# Editing an antibody Fv against a bacterial SMI1/KNR4 family protein

The target is a bacterial SMI1/KNR4 family protein: MPFNLSEEQLAHAEKEIGLKLPHEYREAMKLDNGGEASIEEDDWEFYPIKDASDRKRLSRTCNHIISETKSCGGFGNFPENALAIASNGLGDQMVFIKESGRFLDEIFLWLHETGELHKLADSFSKIEKL

The starting Fv, with heavy (HC) and light (LC) chains each numbered sequentially: VH: QVQLQESGPGLVKPSETLSLTCTVSGFSVSSHALHWVRQAPGKGLEWLGVIISSGSTYYNTPFTSRLTISVDTSKNQFSLKLSSVTAADTAVYYCARHKLSTLPHWGQGTLVTVSS VL: EIVLTQSPDFQSVTPKEKVTITCRASQSVPSPRHWYQQKPDQSPKLLIKHAATLESGIPSRFSGSGSGTDFTLTINSLEAEDAATYYCQQIHPAKRTFGQGTKLEIK

In silico complex, binder last:
Amino acid sequence: MPFNLSEEQLAHAEKEIGLKLPHEYREAMKLDNGGEASIEEDDWEFYPIKDASDRKRLSRTCNHIISETKSCGGFGNFPENALAIASNGLGDQMVFIKESGRFLDEIFLWLHETGELHKLADSFSKIEKL
Amino acid sequence: QVQLQESGPGLVKPSETLSLTCTVSGFSVSSHALHWVRQAPGKGLEWLGVIISSGSTYYNTPFTSRLTISVDTSKNQFSLKLSSVTAADTAVYYCARHKLSTLPHWGQGTLVTVSS
Amino acid sequence: EIVLTQSPDFQSVTPKEKVTITCRASQSVPSPRHWYQQKPDQSPKLLIKHAATLESGIPSRFSGSGSGTDFTLTINSLEAEDAATYYCQQIHPAKRTFGQGTKLEIK
Repeated sequence: MPFNLSEEQLAHAEKEIGLKLPHEYREAMKLDNGGEASIEEDDWEFYPIKDASDRKRLSRTCNHIISETKSCGGFGNFPENALAIASNGLGDQMVFIKESGRFLDEIFLWLHETGELHKLADSFSKIEKL
Repeated sequence: QVQLQESGPGLVKPSETLSLTCTVSGFSVSSHALHWVRQAPGKGLEWLGVIISSGSTYYNTPFTSRLTISVDTSKNQFSLKLSSVTAADTAVYYCARHKLSTLPHWGQGTLVTVSS
Repeated sequence: EIVLTQSPDFQSVTPKEKVTITCRASQSVPSPRHWYQQKPDQSPKLLIKHAATLESGIPSRFSGSGSGTDFTLTINSLEAEDAATYYCQQIHPAKRTFGQGTKLEIK
């Protein structure tokens, strides 16, 4: 069910983003490109990182973090310095925040109804990825 | 195993309130999101709304003034009430369990006919 | 206010045929995108989640792809049991929108 992600494909995504992704997140996605988490009794599904190594993987990662983050512009109040990495299926996003030319290690919850950001964890390793 | 079963009157008079119950097993209504979807005869699927574990509800826009979705945790049931029905509300009504963004578990559906 | 438009509305198909169904969204928004199959007198069944991921137990002849506003469902080498109506679905933010459906019938 889960599938891995090569360092090469992850690096391609980072080049497209223009920044390195937080280390713990990178390593988790290399082992399982996608997956789920349960946080504060809410269920989250991680967007994959784009994998263009073959057509099947490219198709399977069509909902990747870059395309889904771009689509979040449709909310109208989504922060321009945020990278969406997961969804709860209700419009809310789990995000990394860019500051001073790098992503912070902290994980934030973006609430679509209010536009509020709440710190969810100090780092990705504090998220129990299932 | 997750099971859902819709129940309620098969016939409702115009202008009255359509009232249905979804009885569930294999999970608790207090910890999962539950949806109602309907399908008019020969037509496509139409999402009505959801109640989430916090008790908050989200309704499809055409139904916001007429639709109420609620839970009864003591009976492990949730319910739908649709007021002021017309013949256009004749449909098969389904309840479905939410998993993340998908609806993988559906009841069998129950036909409700709105007629004099 | 997302509208999903499927194409075609109806298709007569022959077993072993490759069939492609398209779904176009009226807006490009963050988008869990799913496909459901509904056989006559049955409840809908989840086939494909997140545009391209097969649900457990779904035959590999089914596949999905797409992003933005355009998605496709493909059945490679159609079988008689695939005669059904297929619905695409999109979610934004909590509202689930279904396409109008595509009915496949065996010739």

All structures and binding outcomes here are predictions, with no measurements behind them.

## The CDR3 loops and their neighbours

The first mutant is HC L100S. The original leucine lies against target Glu36, Asp43, Trp44 and Glu45. Re: L100S on this binder, it is predicted to bind more tightly, and it becomes the running best. Serine only grazes the target around Trp44 and Asn88, while HC Lys99 gains a salt bridge to target Glu36. Leucine may be too bulky here, keeping the lysine from its partner.

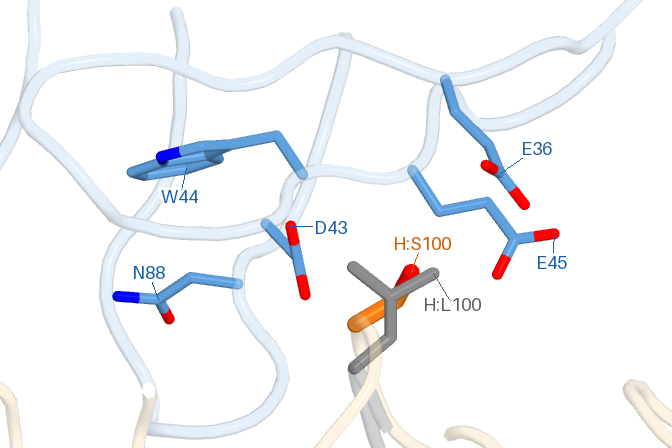
HC L100S near target Glu36, Asp43, Trp44 and Glu45, with the old side chain gray, the new one orange and the target blue. In every panel, a dashed line is a polar contact in that particular model; the text counts only contacts that most of the models share.

Next come LC I91V and P93L. LC Ile91 brushes target Gly89, while LC Pro93 rests on target Phe75 and His112 and shares a backbone hydrogen bond with target Gly91. Against the target, this variant is predicted to perform worse than the running best. Valine keeps the light contact and leucine keeps the packing, but the hydrogen bond disappears. Proline may hold the loop in shape for it, though neither edit is tested alone.

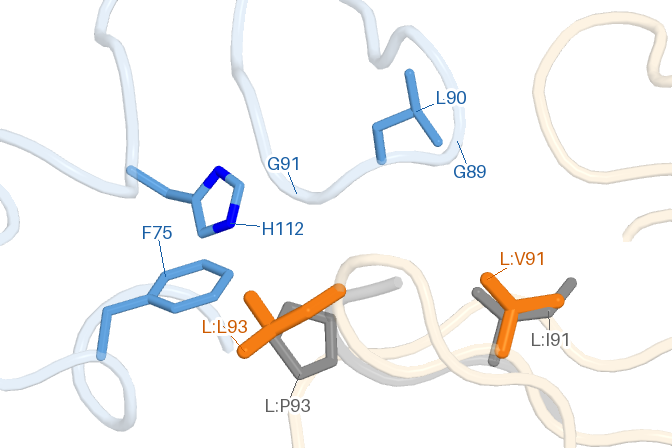
LC P93L and I91V beside target Phe75, Gly89, Gly91 and His112.

HC S101Y and LC P30Y replace a serine that grazes target Gly89 and a proline lying on target Ser71. This variant's computed binding is far weaker than that of the running best. The Fv cannot be placed reliably, so crowding by the aromatic rings is only a guess.

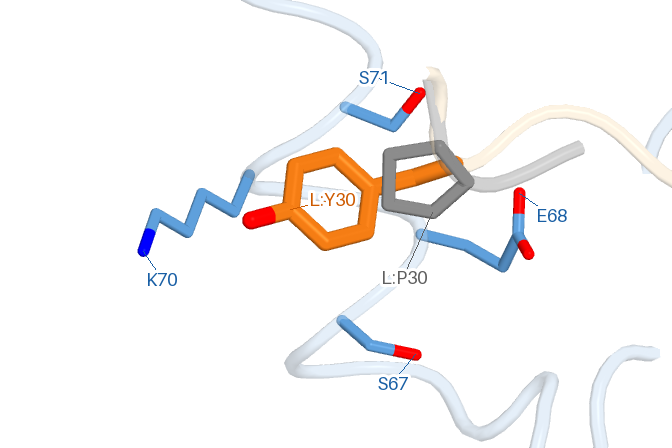
LC P30Y near target Glu68, Lys70 and Ser71.

## Around the target's acidic loop and strand

HC S53R changes a CDR-H2 serine that just reaches target Glu41. The predicted call on S53R: it does essentially nothing to binding, and it is not kept. Arginine forms a salt bridge with target Glu41 and hydrogen bonds to the backbone of Glu40 and Glu41. The cost of desolvating and ordering a long side chain may cancel those gains.

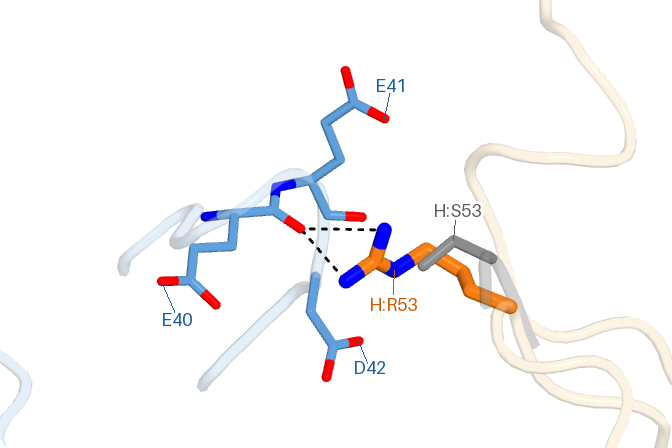
HC S53R beside target Glu40, Glu41 and Asp42.

The next mutant pairs HC S53R with HC S100V. Both serines make only glancing contacts, the former with target Glu41 and the latter around target Trp44 and Asn88. If I had to sum up the prediction in a word, it'd be better, and both edits carry forward. Valine packs against target Asp43, Trp44, Glu45 and Asn88, arginine now bridges to target Asp43, and HC Ser101 gains a hydrogen bond to target Glu45. Since S53R alone is neutral, valine probably makes the difference, perhaps in concert with arginine. It seems to fill space that serine leaves empty, without leucine's reach.

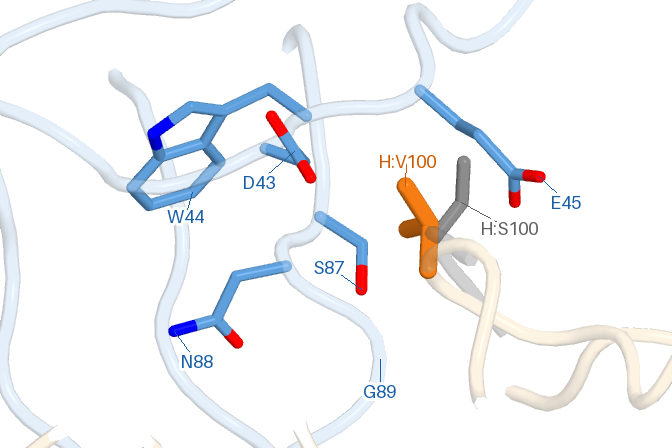
HC S100V among target Asp43, Trp44, Glu45 and Asn88.

HC Y58R and LC H50E replace residues that hydrogen-bond to target Glu113 and Glu45, respectively. Re: this pair, the Fv is expected to bind far more loosely than the running best. No dependable pose emerges. A glutamate facing target Glu45 would plausibly be repelled, but losing the tyrosine could matter too.

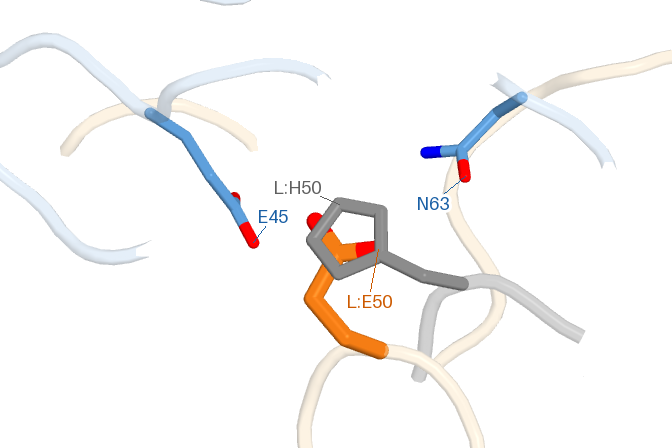
LC H50E near target Glu45 and Asn63.

Now take HC V100L with LC A51V. The valine sits on target Asp43, Trp44, Glu45 and Asn88, and the alanine skims target Cys62. Against the target, the modelled variant performs far worse than the running best. LC Val51 packs against that cysteine, while HC Leu100 trades target Trp44 and Asn88 for Glu36, and HC Ser101 loses its hydrogen bond. This fits leucine being oversized, although A51V may share the blame.

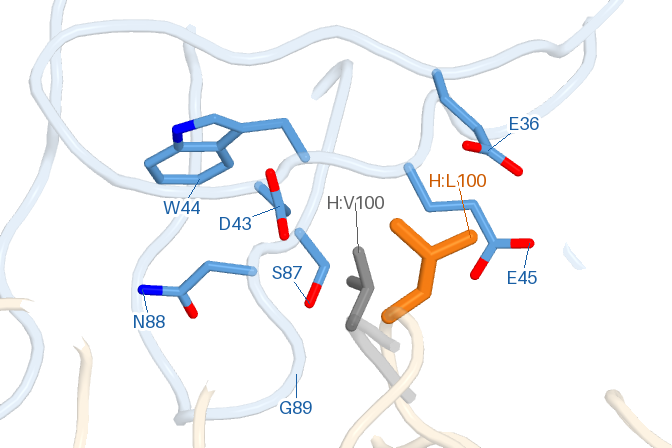
HC V100L among target Glu36, Asp43, Trp44, Glu45 and Asn88.

HC R53S and S101I replace the arginine engaging target Glu41 and Asp43 and the serine bonded to target Glu45. This variant's predicted binding is much weaker than that of the running best. HC Ser53 still bonds to the target Glu41 backbone but cannot form the salt bridge, and HC Ile101 makes only faint contacts. Losing polar partners for this acidic patch is the likely cost.

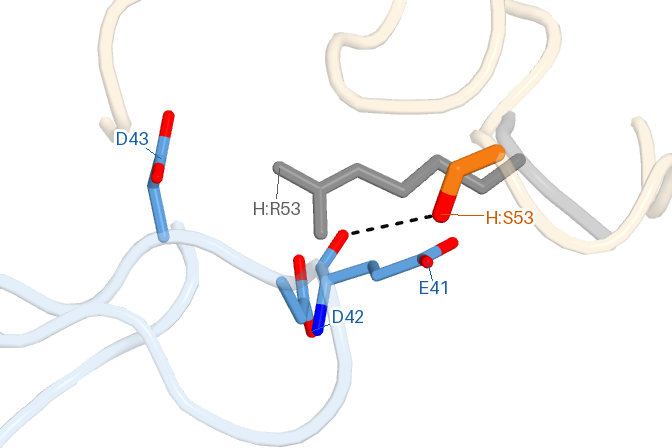
HC R53S beside target Glu41, Asp42 and Asp43.

HC S101Y comes next with LC R96K. The serine hydrogen-bonds to target Glu45, and the arginine to the backbone of target Gly89. Predicted call: the pair sharply reduces binding. Tyrosine settles on target Gly89, lysine finds no lasting partner, and the Fv shifts position. Lysine preserves the charge, so arginine's reach and hydrogen-bonding geometry may be what counts, though the tyrosine confounds that reading.

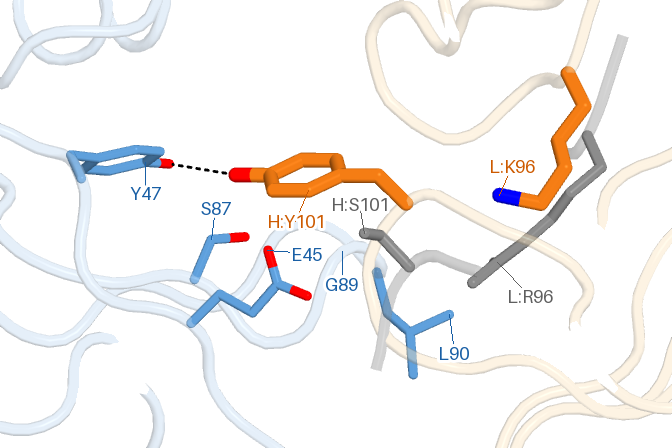
HC S101Y and LC R96K near target Glu45, Ser87 and Gly89.

HC K99H and V100E alter the lysine paired with target Glu36 and the valine lying across target Asp43, Trp44, Glu45 and Asn88. In a word, the prediction is worse, and by a wide margin. There is no trustworthy structure to inspect. Histidine is mostly uncharged and glutamate would sit among acids, so both probably spoil the charge match.

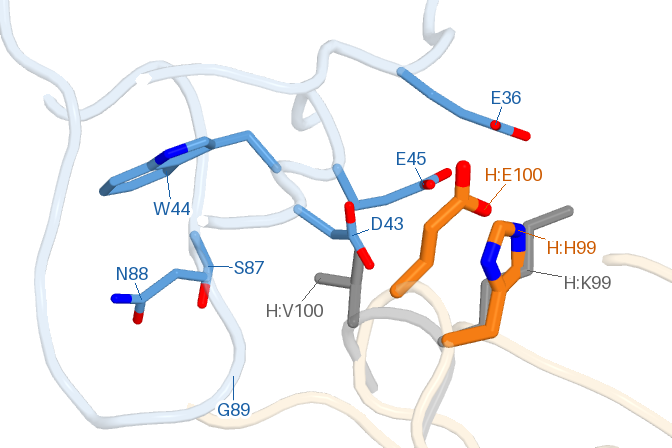
HC K99H and V100E near target Glu36, Asp43 and Glu45.

## The light chain loops and nearby heavy chain sites

LC P32K and E55M change positions that have no consistent contact with the target. Re: these edits, the Fv is predicted to bind more tightly, and both join the running best. LC Lys32 forms a salt bridge with Glu68 on a target helix, while LC Met55 still has no stable partner. LC Lys49, in the framework, gains a bridge to target Glu45 as HC Ser101 loses its bond there. The new bridges and the removal of a negative charge plausibly suit this acidic surface, but the credit cannot be divided.

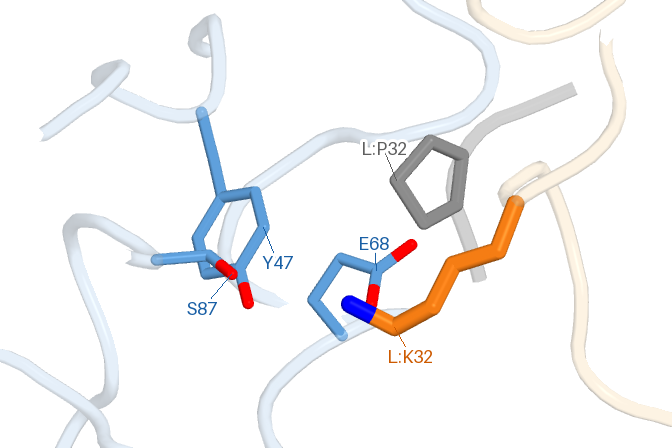
LC P32K with target Tyr47, Glu68 and Ser87.

In HC R53W with LC R96K, the first arginine contacts target Glu41, Asp42 and Asp43, and the second bonds to target Gly89. Against the target, this variant is expected to perform far worse than the running best. Its placement is too uncertain to read. Tryptophan cannot make the salt bridge, and lysine may again miss the backbone.

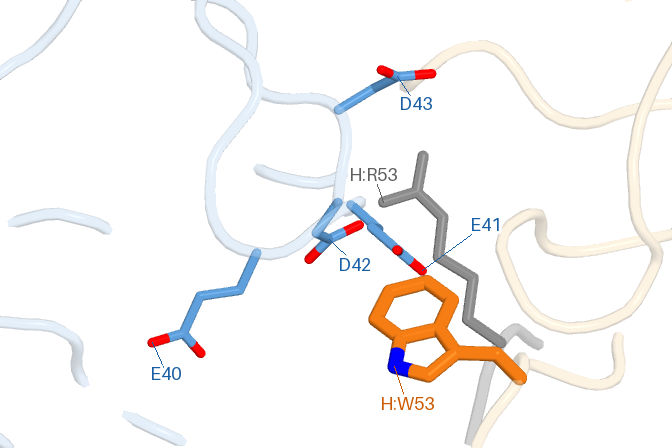
HC R53W beside target Glu40, Glu41, Asp42 and Asp43.

LC P30A and P93F replace the proline on target Ser71 and the proline on target Phe75 and His112. This variant's computed binding is on par with that of the running best, which stays unchanged. Alanine loosens the first contact, while phenylalanine keeps the aromatic partners and adds target Gly91. A small loss and gain may cancel, or neither edit may matter much.

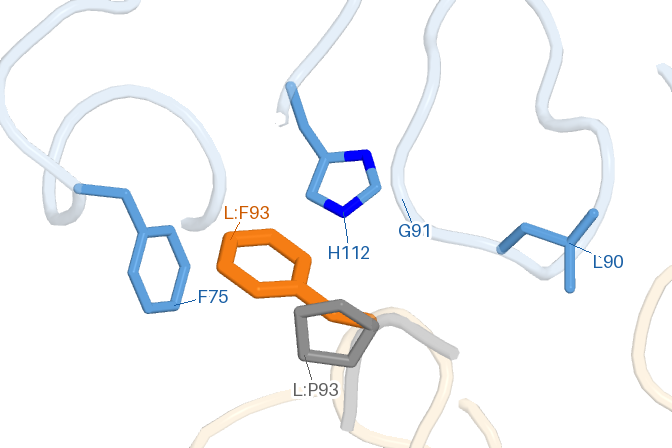
LC P93F near target Phe75, Gly91 and His112.

## Around target Gly89

LC R96Y changes only the arginine that hydrogen-bonds to the target Gly89 backbone. Predicted call: it greatly reduces binding. No convincing pose is found, but this time the loss belongs to a single position. Tyrosine presumably cannot reproduce arginine's bond to the backbone, and it also gives up the positive charge.

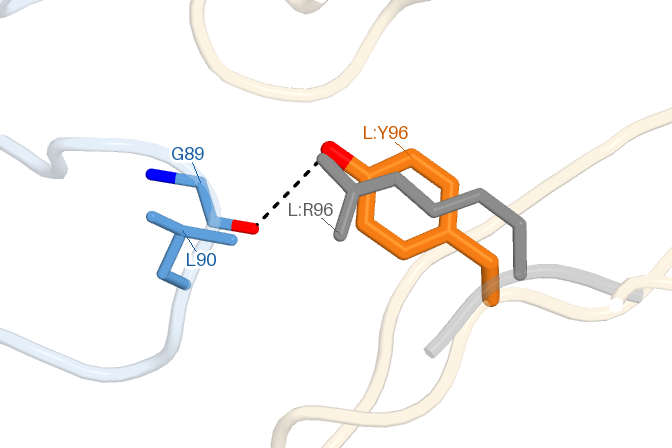
LC R96Y beside target Gly89 and Leu90.

HC S101Y, on its own, replaces a serine that now only brushes target Glu45 and Gly89. My one-word summary of the prediction is worse. Tyrosine packs against target Glu45, Ser87 and Gly89 and hydrogen-bonds to Ser87, so the contacts don't explain the decline. The steeper drops in earlier S101Y mutants suggest that their companion edits add harm, though the backgrounds differ.

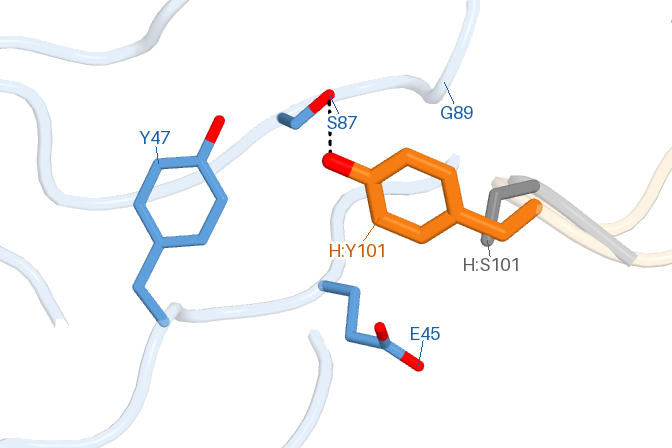
HC S101Y among target Glu45, Tyr47, Ser87 and Gly89.

LC S31N and R96G replace a serine grazing target Glu68 and the arginine bonded to target Gly89. Re: this combination, it is modelled to bind far more loosely than the running best. Asparagine packs against target Cys62 and Asn63 and bonds to the Cys62 backbone. Glycine holds no contact, however, and LC Ala94 leaves target Leu90. Losing the arginine probably outweighs anything asparagine adds.

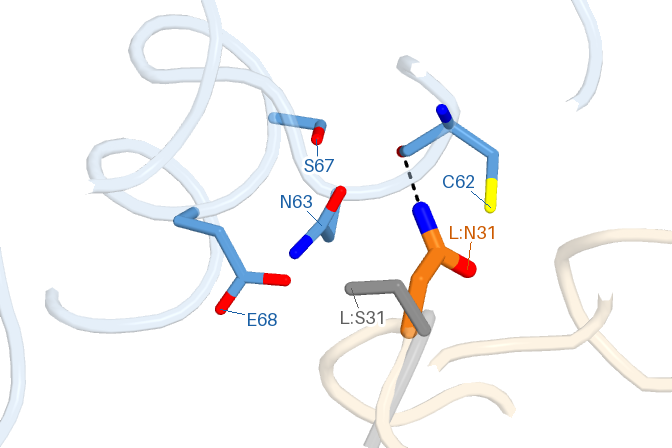
LC S31N near target Cys62, Asn63 and Glu68.

## The interface as a whole

The overall best design carries HC S53R and L100V with LC P32K and E55M: VH: QVQLQESGPGLVKPSETLSLTCTVSGFSVSSHALHWVRQAPGKGLEWLGVIIRSGSTYYNTPFTSRLTISVDTSKNQFSLKLSSVTAADTAVYYCARHKVSTLPHWGQGTLVTVSS VL: EIVLTQSPDFQSVTPKEKVTITCRASQSVPSKRHWYQQKPDQSPKLLIKHAATLMSGIPSRFSGSGSGTDFTLTINSLEAEDAATYYCQQIHPAKRTFGQGTKLEIK

It is predicted to bind far better than the starting Fv, with moderate confidence in the modelled interface.

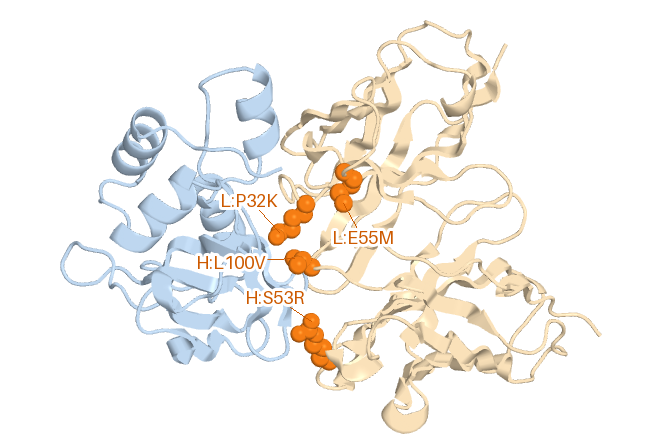
The final complex, with the target pale blue, the binder pale orange and side chains that differ from the start as orange spheres.

The predictions favor positive side chains placed where they can reach the target's acids: HC Arg53 at Asp43, HC Lys99 at Glu36, LC Lys32 at Glu68 and LC Lys49 at Glu45. They also favor keeping LC Arg96 on the target Gly89 backbone, since every mutant that replaces it fares far worse, even with lysine.

In CDR-H3, compact residues do best, with HC Val100 against the target's acidic strand and HC Ser101 beside it. HC Tyr58 and LC His50 supply hydrogen bonds that look worth keeping, although they are only changed together. LC position 93 covers target Phe75 and His112 with proline and appears to tolerate phenylalanine.

The things to avoid are acidic residues facing target Asp43 or Glu45, and bulky ones at HC positions 100 and 101. Added contacts alone are no guarantee of stronger predicted binding.